Biochemist: Which surface of the Holliday junction resolvase does this minibinder cover?

Structural biologist: It covers the end of a helix and the loop that follows, plus the tail at the chain's C-terminus. The patch mixes greasy side chains with exposed backbone that can hydrogen-bond, and an arginine and a glutamate add charge. Everything we say about it, contacts and binding changes alike, is computed: a model scores predicted interfaces, and nothing here is measured.

Biochemist: Here are the two chains.
Target, Holliday junction resolvase: MTKSRAKGARAELEFAGLCFDNLGIKVERNLEQSRAGGHDLIGLVGWAPEVKARADIPGRSELLSMWAQTLDQANRASAKPVLAVKVNRRGWTIYVDLADLNDSWQRCKSWAAIEPEDFFQLVREGM
Starting binder, 79 residues: MSEELIKKMKKVAKIVEKAMKEPEGGLSEEDLKEIKKIISSMSPEDKKIFEEEVKKAKKGFKKRGKNQLKVVESILKNQ

Predicted starting complex, target first:
Amino acid sequence: MTKSRAKGARAELEFAGLCFDNLGIKVERNLEQSRAGGHDLIGLVGWAPEVKARADIPGRSELLSMWAQTLDQANRASAKPVLAVKVNRRGWTIYVDLADLNDSWQRCKSWAAIEPEDFFQLVREGM
Amino acid sequence: MSEELIKKMKKVAKIVEKAMKEPEGGLSEEDLKEIKKIISSMSPEDKKIFEEEVKKAKKGFKKRGKNQLKVVESILKNQ
């Protein structure tokens, strides 16, 4: 329990560091105790990031579960979903709604895996 | 360059400068809202002038300042 929470907290701080490095913005962990099991990052305006850390590449079933959680969190926050997954020794993969990559894809419900640098460019373009 | 534009550009520069000085620095959500407000108050002509000034200024800043000025450039393009 505490080891898993510590690993999750470190991943969130590392992702916040990526936001600072790439965008120059202040992103912080929401430390309010009222949120069950969830850790919100605040400051990435318009986005509801969900951050996960794993030792190995998650299988499809696990990724779909993470994405469902990400969609639910984003819906509650009235923001765009983003799932950031760090895998030991492989780095970060960012998952976004395909509809958020192009305004022309309004009926698209699929999701896409992109590199962090492309996600941060997407964020800048929406600012 | 009008006095009014110079005043607005200095307000944005002050916000960015302050964000660079703080120990846990970075532009906050409040900082971004204020920058957007100032830029939205500019005429299209003034925004073009400011965009060119930001491009020039970017060359003189370290990585952290460059990243913050990229955000200002994005806001200028989108507002």
């Amino acid at each position: 329990m505490t080891k898993s929470r510590a690993k999750g907290a470190r991943a969130e701080l590392e992702f916040a560091g990526l936001c600072f490095d790439n965008l120059g913005i202040k992103v912080e962990r929401n430390l309010e105790q009222s949120r069950a099991g969830g850790h919100d990052l605040i400051g990435l305006v318009g986005w509801a990031p969900e951050v996960k850390a794993r030792a190995d590449i998650p299988g499809r079933s696990e990724l779909l579960s993470m994405w469902a959680q990400t969609l639910d969190q984003a819906n509650r926050a009235s923001a765009k979903p983003v799932l950031a997954v760090k895998v030991n020794r492989r780095g970060w993969t960012i998952y976004v709604d395909l509809a958020d990559l192009n305004d022309s894809w309004q009926r698209c419900k699929s999701w896409a895996a992109i590199e962090p640098e492309d996600f941060f460019q997407l964020v800048r373009e929406g600012m | 360059m009008s006095e009014e534009l110079i005043k607005k550009m200095k307000k944005v520069a002050k916000i960015v400068e302050k964000a660079m000085k703080e120990p846990e620095g970075g532009l906050s959500e409040e900082d971004l809202k204020e920058i957007k407000k100032i830029i939205s108050s500019m005429s299209p002509e003034d925004k073009k002038i400011f965009e060119e000034e930001v491009k020039k200024a970017k060359k003189g800043f370290k990585k952290r300042g460059k990243n913050q000025l990229k955000v200002v450039e994005s806001i200028l393009k989108n507002q």
How does the starting binder sit on that patch?

Structural biologist: Mostly through its helix 4. Val71 lies against the target's Leu23 and Met127, Ile75 against Met127, and Asn67, Ser74 and Asn78 hydrogen-bond to target backbone through their side chains. From a loop, the binder's Leu27 pairs its own backbone with that of Gly24 and Lys26 and rests on Ile25.

Biochemist: Take V71I with I75M, both on helix 4 and both at greasy contacts. What do they do to the binder's affinity for the target?

Structural biologist: They raise it, by prediction, so both carry forward into the reference. Ile71 still meets Leu23 and Met127, and Met75 still meets Met127. Ser74 loses its packing on Arg124. A likely reason is that both new side chains stay nonpolar against nonpolar neighbors, though the pair can't be separated.

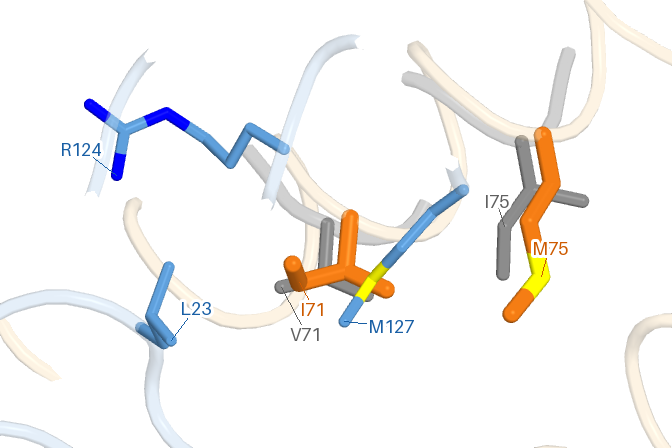
V71I and I75M near the target's Leu23, Arg124 and Met127, with old side chains in gray, new ones in orange and target residues in blue. Only one of the repeated predictions is pictured each time, with dashes for its possible hydrogen bonds; the text counts only contacts that most of the models share.

Biochemist: Next is N67Q. Asn67 hydrogen-bonds to the backbone of Asp21 and packs against Asn22 and Leu23. Up, down, or flat: predicted binding after the replacement?

Structural biologist: Down, so the reference keeps Asn67. Gln67 still packs on Asn22 and Leu23 and picks up a hydrogen bond to Arg124, but the one to Asp21's backbone is gone. The longer side chain probably gives up a good polar contact for a less useful one.

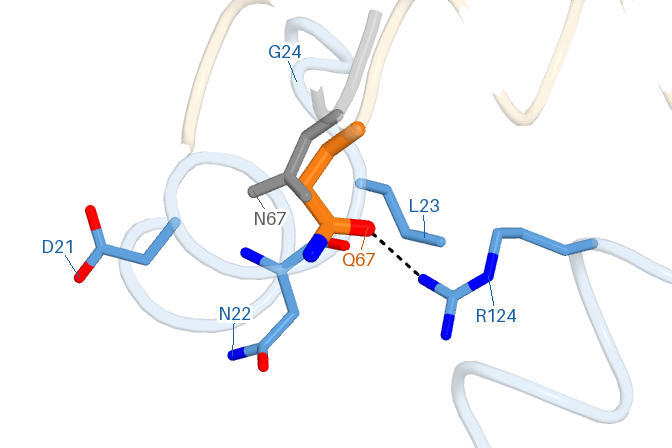
N67Q beside the target's Asp21, Asn22, Leu23, Gly24 and Arg124.

Biochemist: I6E and M20R are both in helix 1, where neither old residue has a steady contact with the target. Is this variant likely to gain or lose affinity?

Structural biologist: Likely to gain, according to the model, and both replacements join the reference. Glu6 and Arg20 don't reach the target either, so the interface contacts don't explain the gain. Two greasy residues become charged ones, which may matter to the binder itself, but that is a guess.

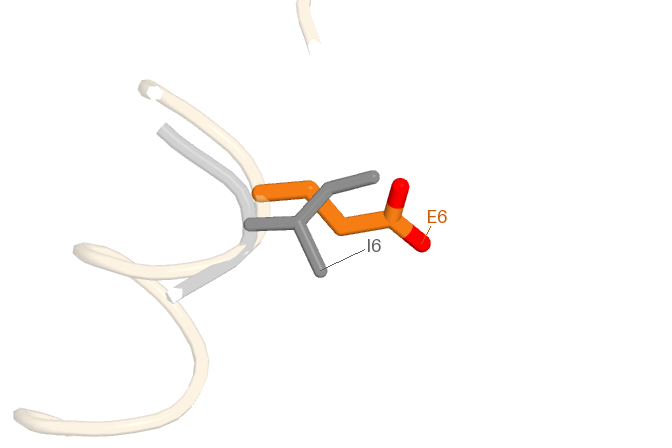
I6E on helix 1, with no target residue close enough to draw.

Biochemist: L27A comes with N67K. Leu27 makes the backbone pairing with Gly24 and Lys26 and covers Ile25; Asn67 hydrogen-bonds to the backbone of Asp21 and Asn22 and packs on Asn22 and Leu23. What is the expected affinity change?

Structural biologist: A large decrease, so neither is kept. The model no longer places the binder with confidence, which leaves no new contacts to read. Alanine offers Ile25 much less greasy surface than leucine, a plausible part of the loss, but the lysine arrives at the same time and could share the blame.

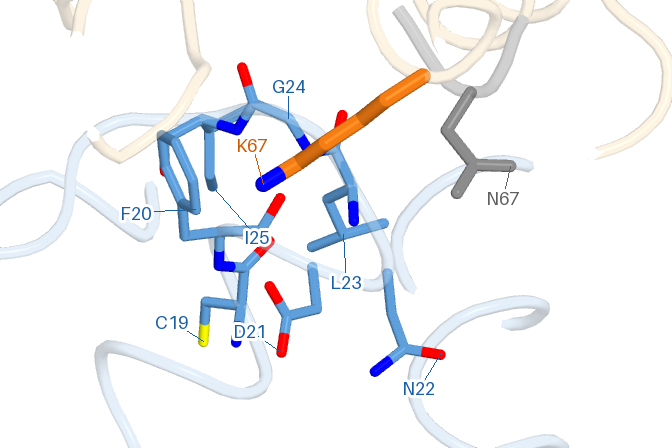
N67K laid onto the earlier design's pose, near the target's Cys19 through Ile25.

Biochemist: Now R64P, at the start of helix 4. Arg64 lies against Phe20 and Gly24. Is the replacement likely to strengthen binding?

Structural biologist: Yes, likely, in the model's ranking, and Pro64 enters the reference. It keeps the contact with Phe20 and drops the one with Gly24, while Ser74 regains its packing on Arg124. A compact, nonpolar side chain probably suits the aromatic Phe20 better than a long charged one.

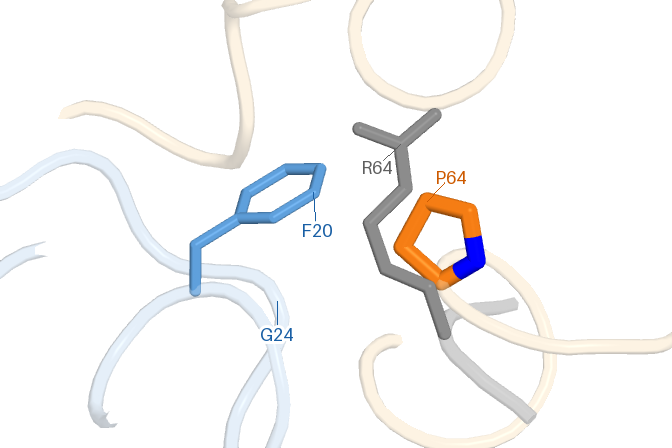
R64P beside the target's Phe20 and Gly24.

Biochemist: S28Y and S74K go in together. Ser28, in the loop, only grazes Lys26, while Ser74 hydrogen-bonds to the backbone of Arg124 and packs on that residue. Are they likely to hurt the interaction with the target?

Structural biologist: Yes, the prediction is that they hurt it badly, and the reference stays put. Tyr28 now rests on Lys26, and Lys74 forms a salt bridge with Glu125 while touching Arg124. Those look like gains, but serine's hydrogen bond to the backbone is lost, and that may cost more. The design doesn't show which replacement does the damage.

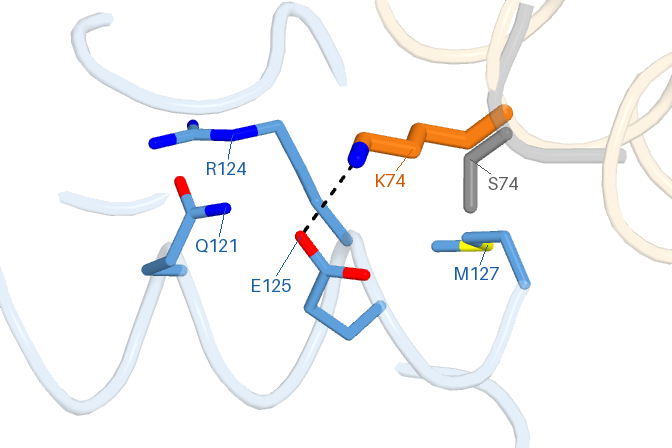
S74K near the target's Gln121, Arg124, Glu125 and Met127.

Biochemist: K63D and K70E both swap a positive charge for a negative one. Lys63 just brushes Asp21, and Lys70 packs on Arg124. What do they do to affinity?

Structural biologist: They lower it sharply, by prediction, and both are dropped. Glu70 does form a salt bridge with Arg124, as its charge would suggest. Asp63 has no steady contact, and Ser74 loses its packing on Arg124. One possible cost is a negative Asp63 placed near the target's negative Asp21, but the pair hides which change matters.

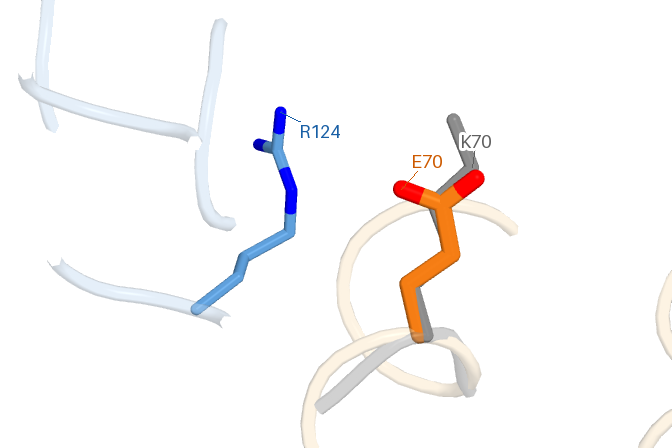
K70E beside the target's Arg124.

Biochemist: P23Y and L27D are both in the loop. Pro23 has a faint contact with Phe20, and Leu27 has the backbone pairing and the packing on Ile25 described earlier. Up, down, or flat?

Structural biologist: Down, and by a lot in the model's estimate, so the reference is unchanged. No confident placement remains. Asp27 would set a charge against greasy Ile25, which is a likely problem, though Tyr23 may contribute.

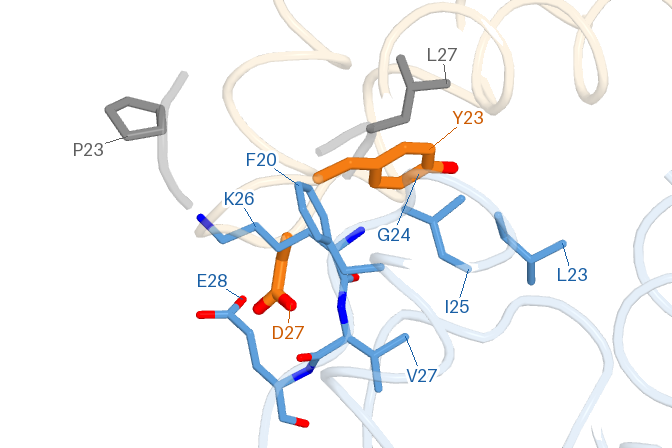
P23Y and L27D laid onto the earlier design's pose, near the target's Phe20 and Leu23 through Glu28.

Biochemist: E24K reverses a charge in the same loop, at a residue with no steady target contact. Is it likely to gain or lose affinity?

Structural biologist: Likely neither; predicted affinity holds, and the reference keeps Glu24. Lys24 doesn't settle against the target either, which fits a position that takes little part in the interface.

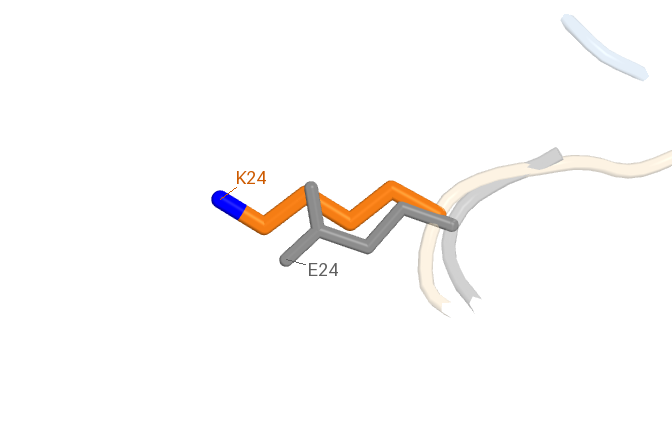
E24K in the binder's loop, with no target residue close enough to draw.

Biochemist: N67Q returns, this time with Q68F. Asn67 hydrogen-bonds to the backbone of Asp21 and Asn22; Gln68 hydrogen-bonds to the backbone of Gly24 and packs there. What is the expected change?

Structural biologist: A large decrease, so neither is carried forward. Gln67 keeps the hydrogen bond to Asp21 but not the one to Asn22. Phe68 still packs on Gly24, yet its side chain can't hydrogen-bond to that backbone as glutamine does. That lost polar contact is a reasonable suspect, with the two changes still tangled.

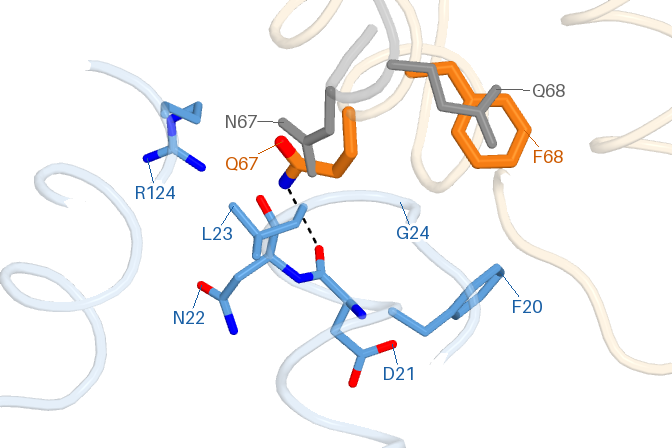
N67Q and Q68F near the target's Phe20 through Gly24 and Arg124.

Biochemist: P64A and K70G both trim side chains on helix 4. Pro64 sits on Phe20, and Lys70 on Arg124. Is the pair likely to strengthen binding?

Structural biologist: No, it probably weakens it greatly, and the reference keeps Pro64 and Lys70. Ala64 still meets Phe20, but Gly70 has no side chain to reach Arg124. Ser74's packing on Arg124 and Asn78's hydrogen bond to the backbone of Met127 go too. Lost contact surface may explain the drop, without saying which replacement starts it.

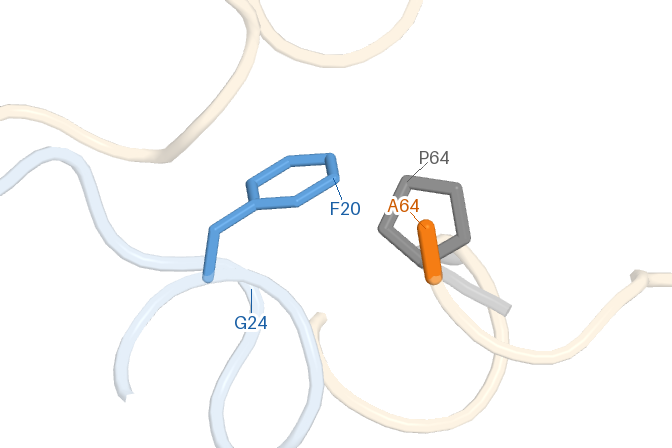
P64A beside the target's Phe20 and Gly24.

Biochemist: L32D stands alone. Leu32, on helix 2, packs on Ile25. Is the replacement likely to hurt the interaction?

Structural biologist: Yes, the model expects serious harm, so Leu32 stays. The confident pose disappears. With a single change the result belongs to this position, and the likely reason is a charged side chain where Ile25 offers only a greasy surface.

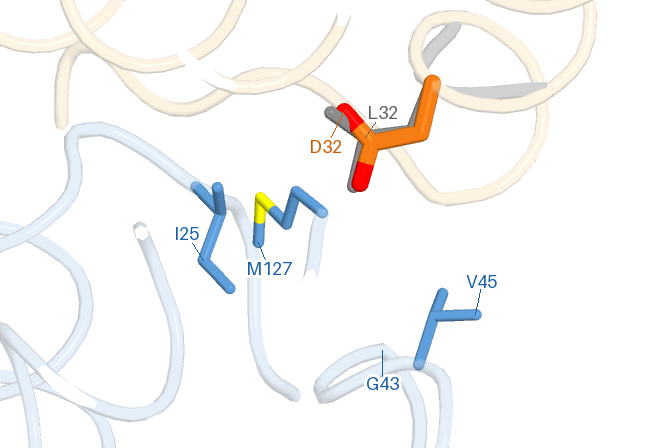
L32D laid onto the earlier design's pose, near the target's Ile25, Gly43, Val45 and Met127.

Biochemist: L27I and M75I are gentler, exchanging one greasy side chain for another. Leu27 covers Ile25 and pairs with the backbone of Gly24 and Lys26; Met75 lies on Met127. What do they do to affinity?

Structural biologist: They lower it, again by a large predicted margin, and neither is kept. Ile27 retains the backbone pairing and the contact with Ile25, and Ile75 still meets Met127. Only Leu32's packing on Ile25 is lost. Side-chain shape may matter here, but the contacts account for little of so large a drop.

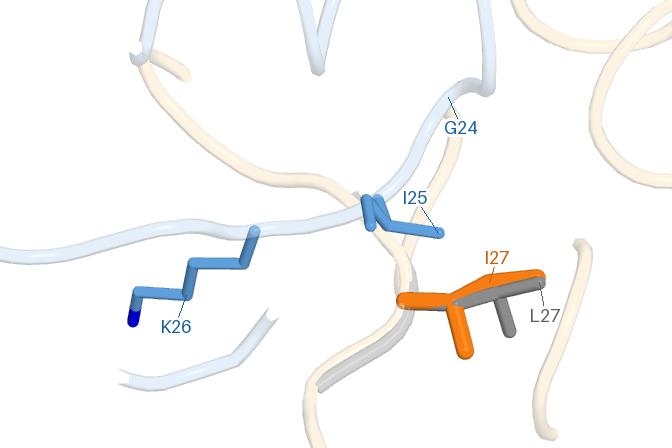
L27I beside the target's Gly24, Ile25 and Lys26.

Biochemist: N67Q now comes by itself on the current reference, where Asn67 hydrogen-bonds to the backbone of Asp21 and Asn22. Up, down, or flat?

Structural biologist: Flat, by prediction, and the reference keeps Asn67. Gln67 loses both backbone hydrogen bonds but still packs on Asn22 and Leu23, which may be enough to hold on. The same replacement looks worse in the earlier reference, and the contacts don't say why. It also casts suspicion on Q68F in the paired design, since N67Q alone costs little in this same background.

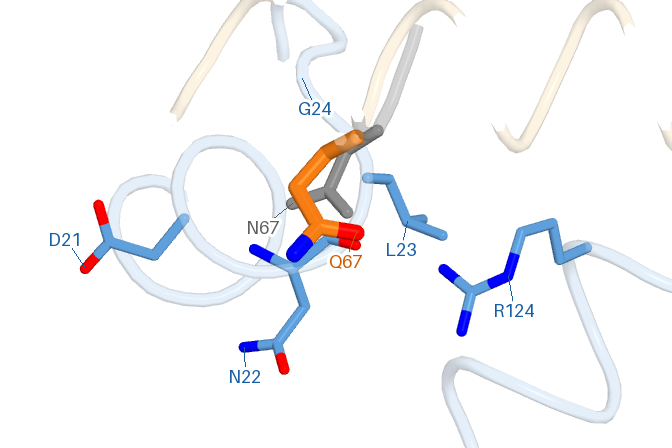
N67Q beside the target's Asp21, Asn22, Leu23, Gly24 and Arg124, in the later reference.

Biochemist: I71L pairs with N78E. Ile71 packs on Leu23 and Met127; Asn78 hydrogen-bonds to the backbone of Glu125 and Met127 and packs on Met127. Is the variant likely to gain or lose affinity?

Structural biologist: Likely to lose affinity, by the model's ranking, so both are set aside. Leu71 keeps its neighbors and adds Arg124, but Glu78 has only faint contact with the tail, and its hydrogen bonds are gone. A negative side chain near the target's Glu125 is probably unwelcome, though I71L can't be cleared.

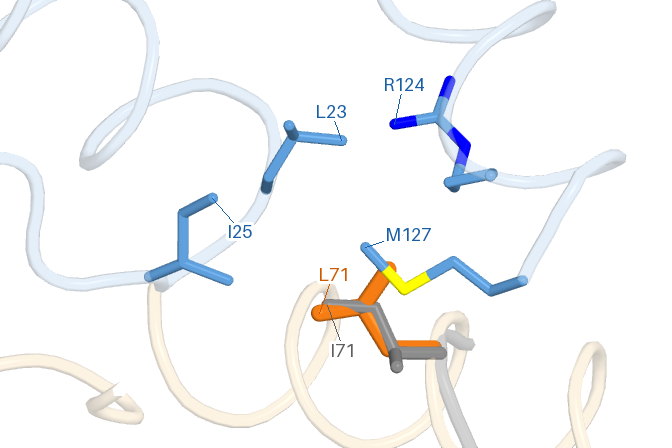
I71L near the target's Leu23, Ile25, Arg124 and Met127.

Biochemist: S74A removes little more than a hydroxyl. Ser74 hydrogen-bonds to the backbone of Arg124 and packs on it. What is the expected affinity change?

Structural biologist: A large decrease, and Ser74 stays. The model loses its confident pose. This is a lone replacement, so the position clearly matters in the predictions, probably because alanine's side chain can't make that hydrogen bond.

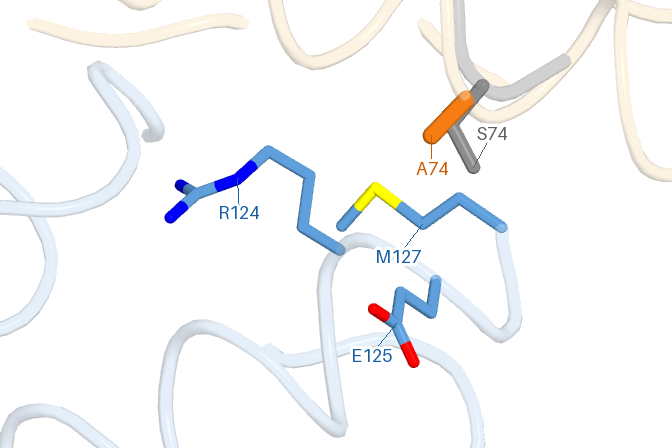
S74A laid onto the earlier design's pose, near the target's Arg124, Glu125 and Met127.

Biochemist: Which design ends up on top?

Structural biologist: The one carrying I6E, M20R, R64P, V71I and I75M, predicted to bind far better than the start.
Final binder: MSEELEKKMKKVAKIVEKARKEPEGGLSEEDLKEIKKIISSMSPEDKKIFEEEVKKAKKGFKKPGKNQLKIVESMLKNQ

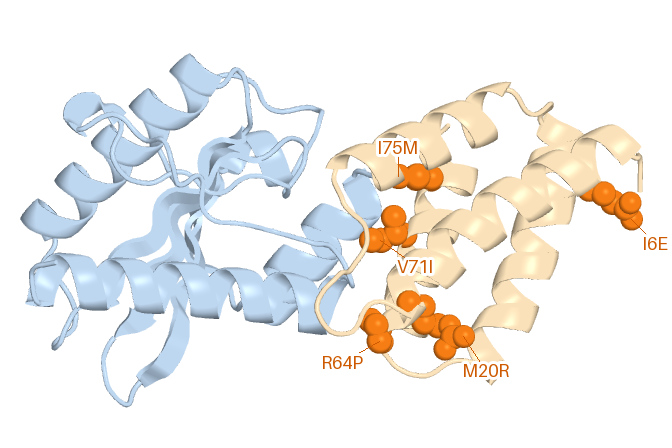
The whole final complex, with the target in pale blue, the binder in pale orange and the side chains that differ from the start as orange spheres.

Biochemist: So what does this target want from a binder?

Structural biologist: The predictions favor greasy side chains over its greasy spots. Leu32 belongs on Ile25, where aspartate alone is ruinous. Leu27 also looks worth keeping: alanine, aspartate and isoleucine all fare badly there, though always alongside another change. Ile71 and Met75 suit Leu23 and Met127, and compact Pro64 suits Phe20.

The exposed backbone wants small or polar side chains that can hydrogen-bond. Ser74 is the clearest case, since alanine alone fails. Gln68 and Asn78 appear to do similar work, on evidence from paired changes. Asn67 is more forgiving: glutamine ranges from worse to neutral, depending on the background.

Near Arg124, keep Lys70; glutamate and glycine both sit in much weaker designs, again with partners. A new salt bridge is no guarantee, as the designs with Glu70 and Lys74 show. Avoid charge against Ile25, and be wary of giving up hydrogen bonds to the target's backbone. Away from the contacts, Glu24 tolerates a change to lysine, while the helix 1 pair helps for reasons the interface doesn't reveal.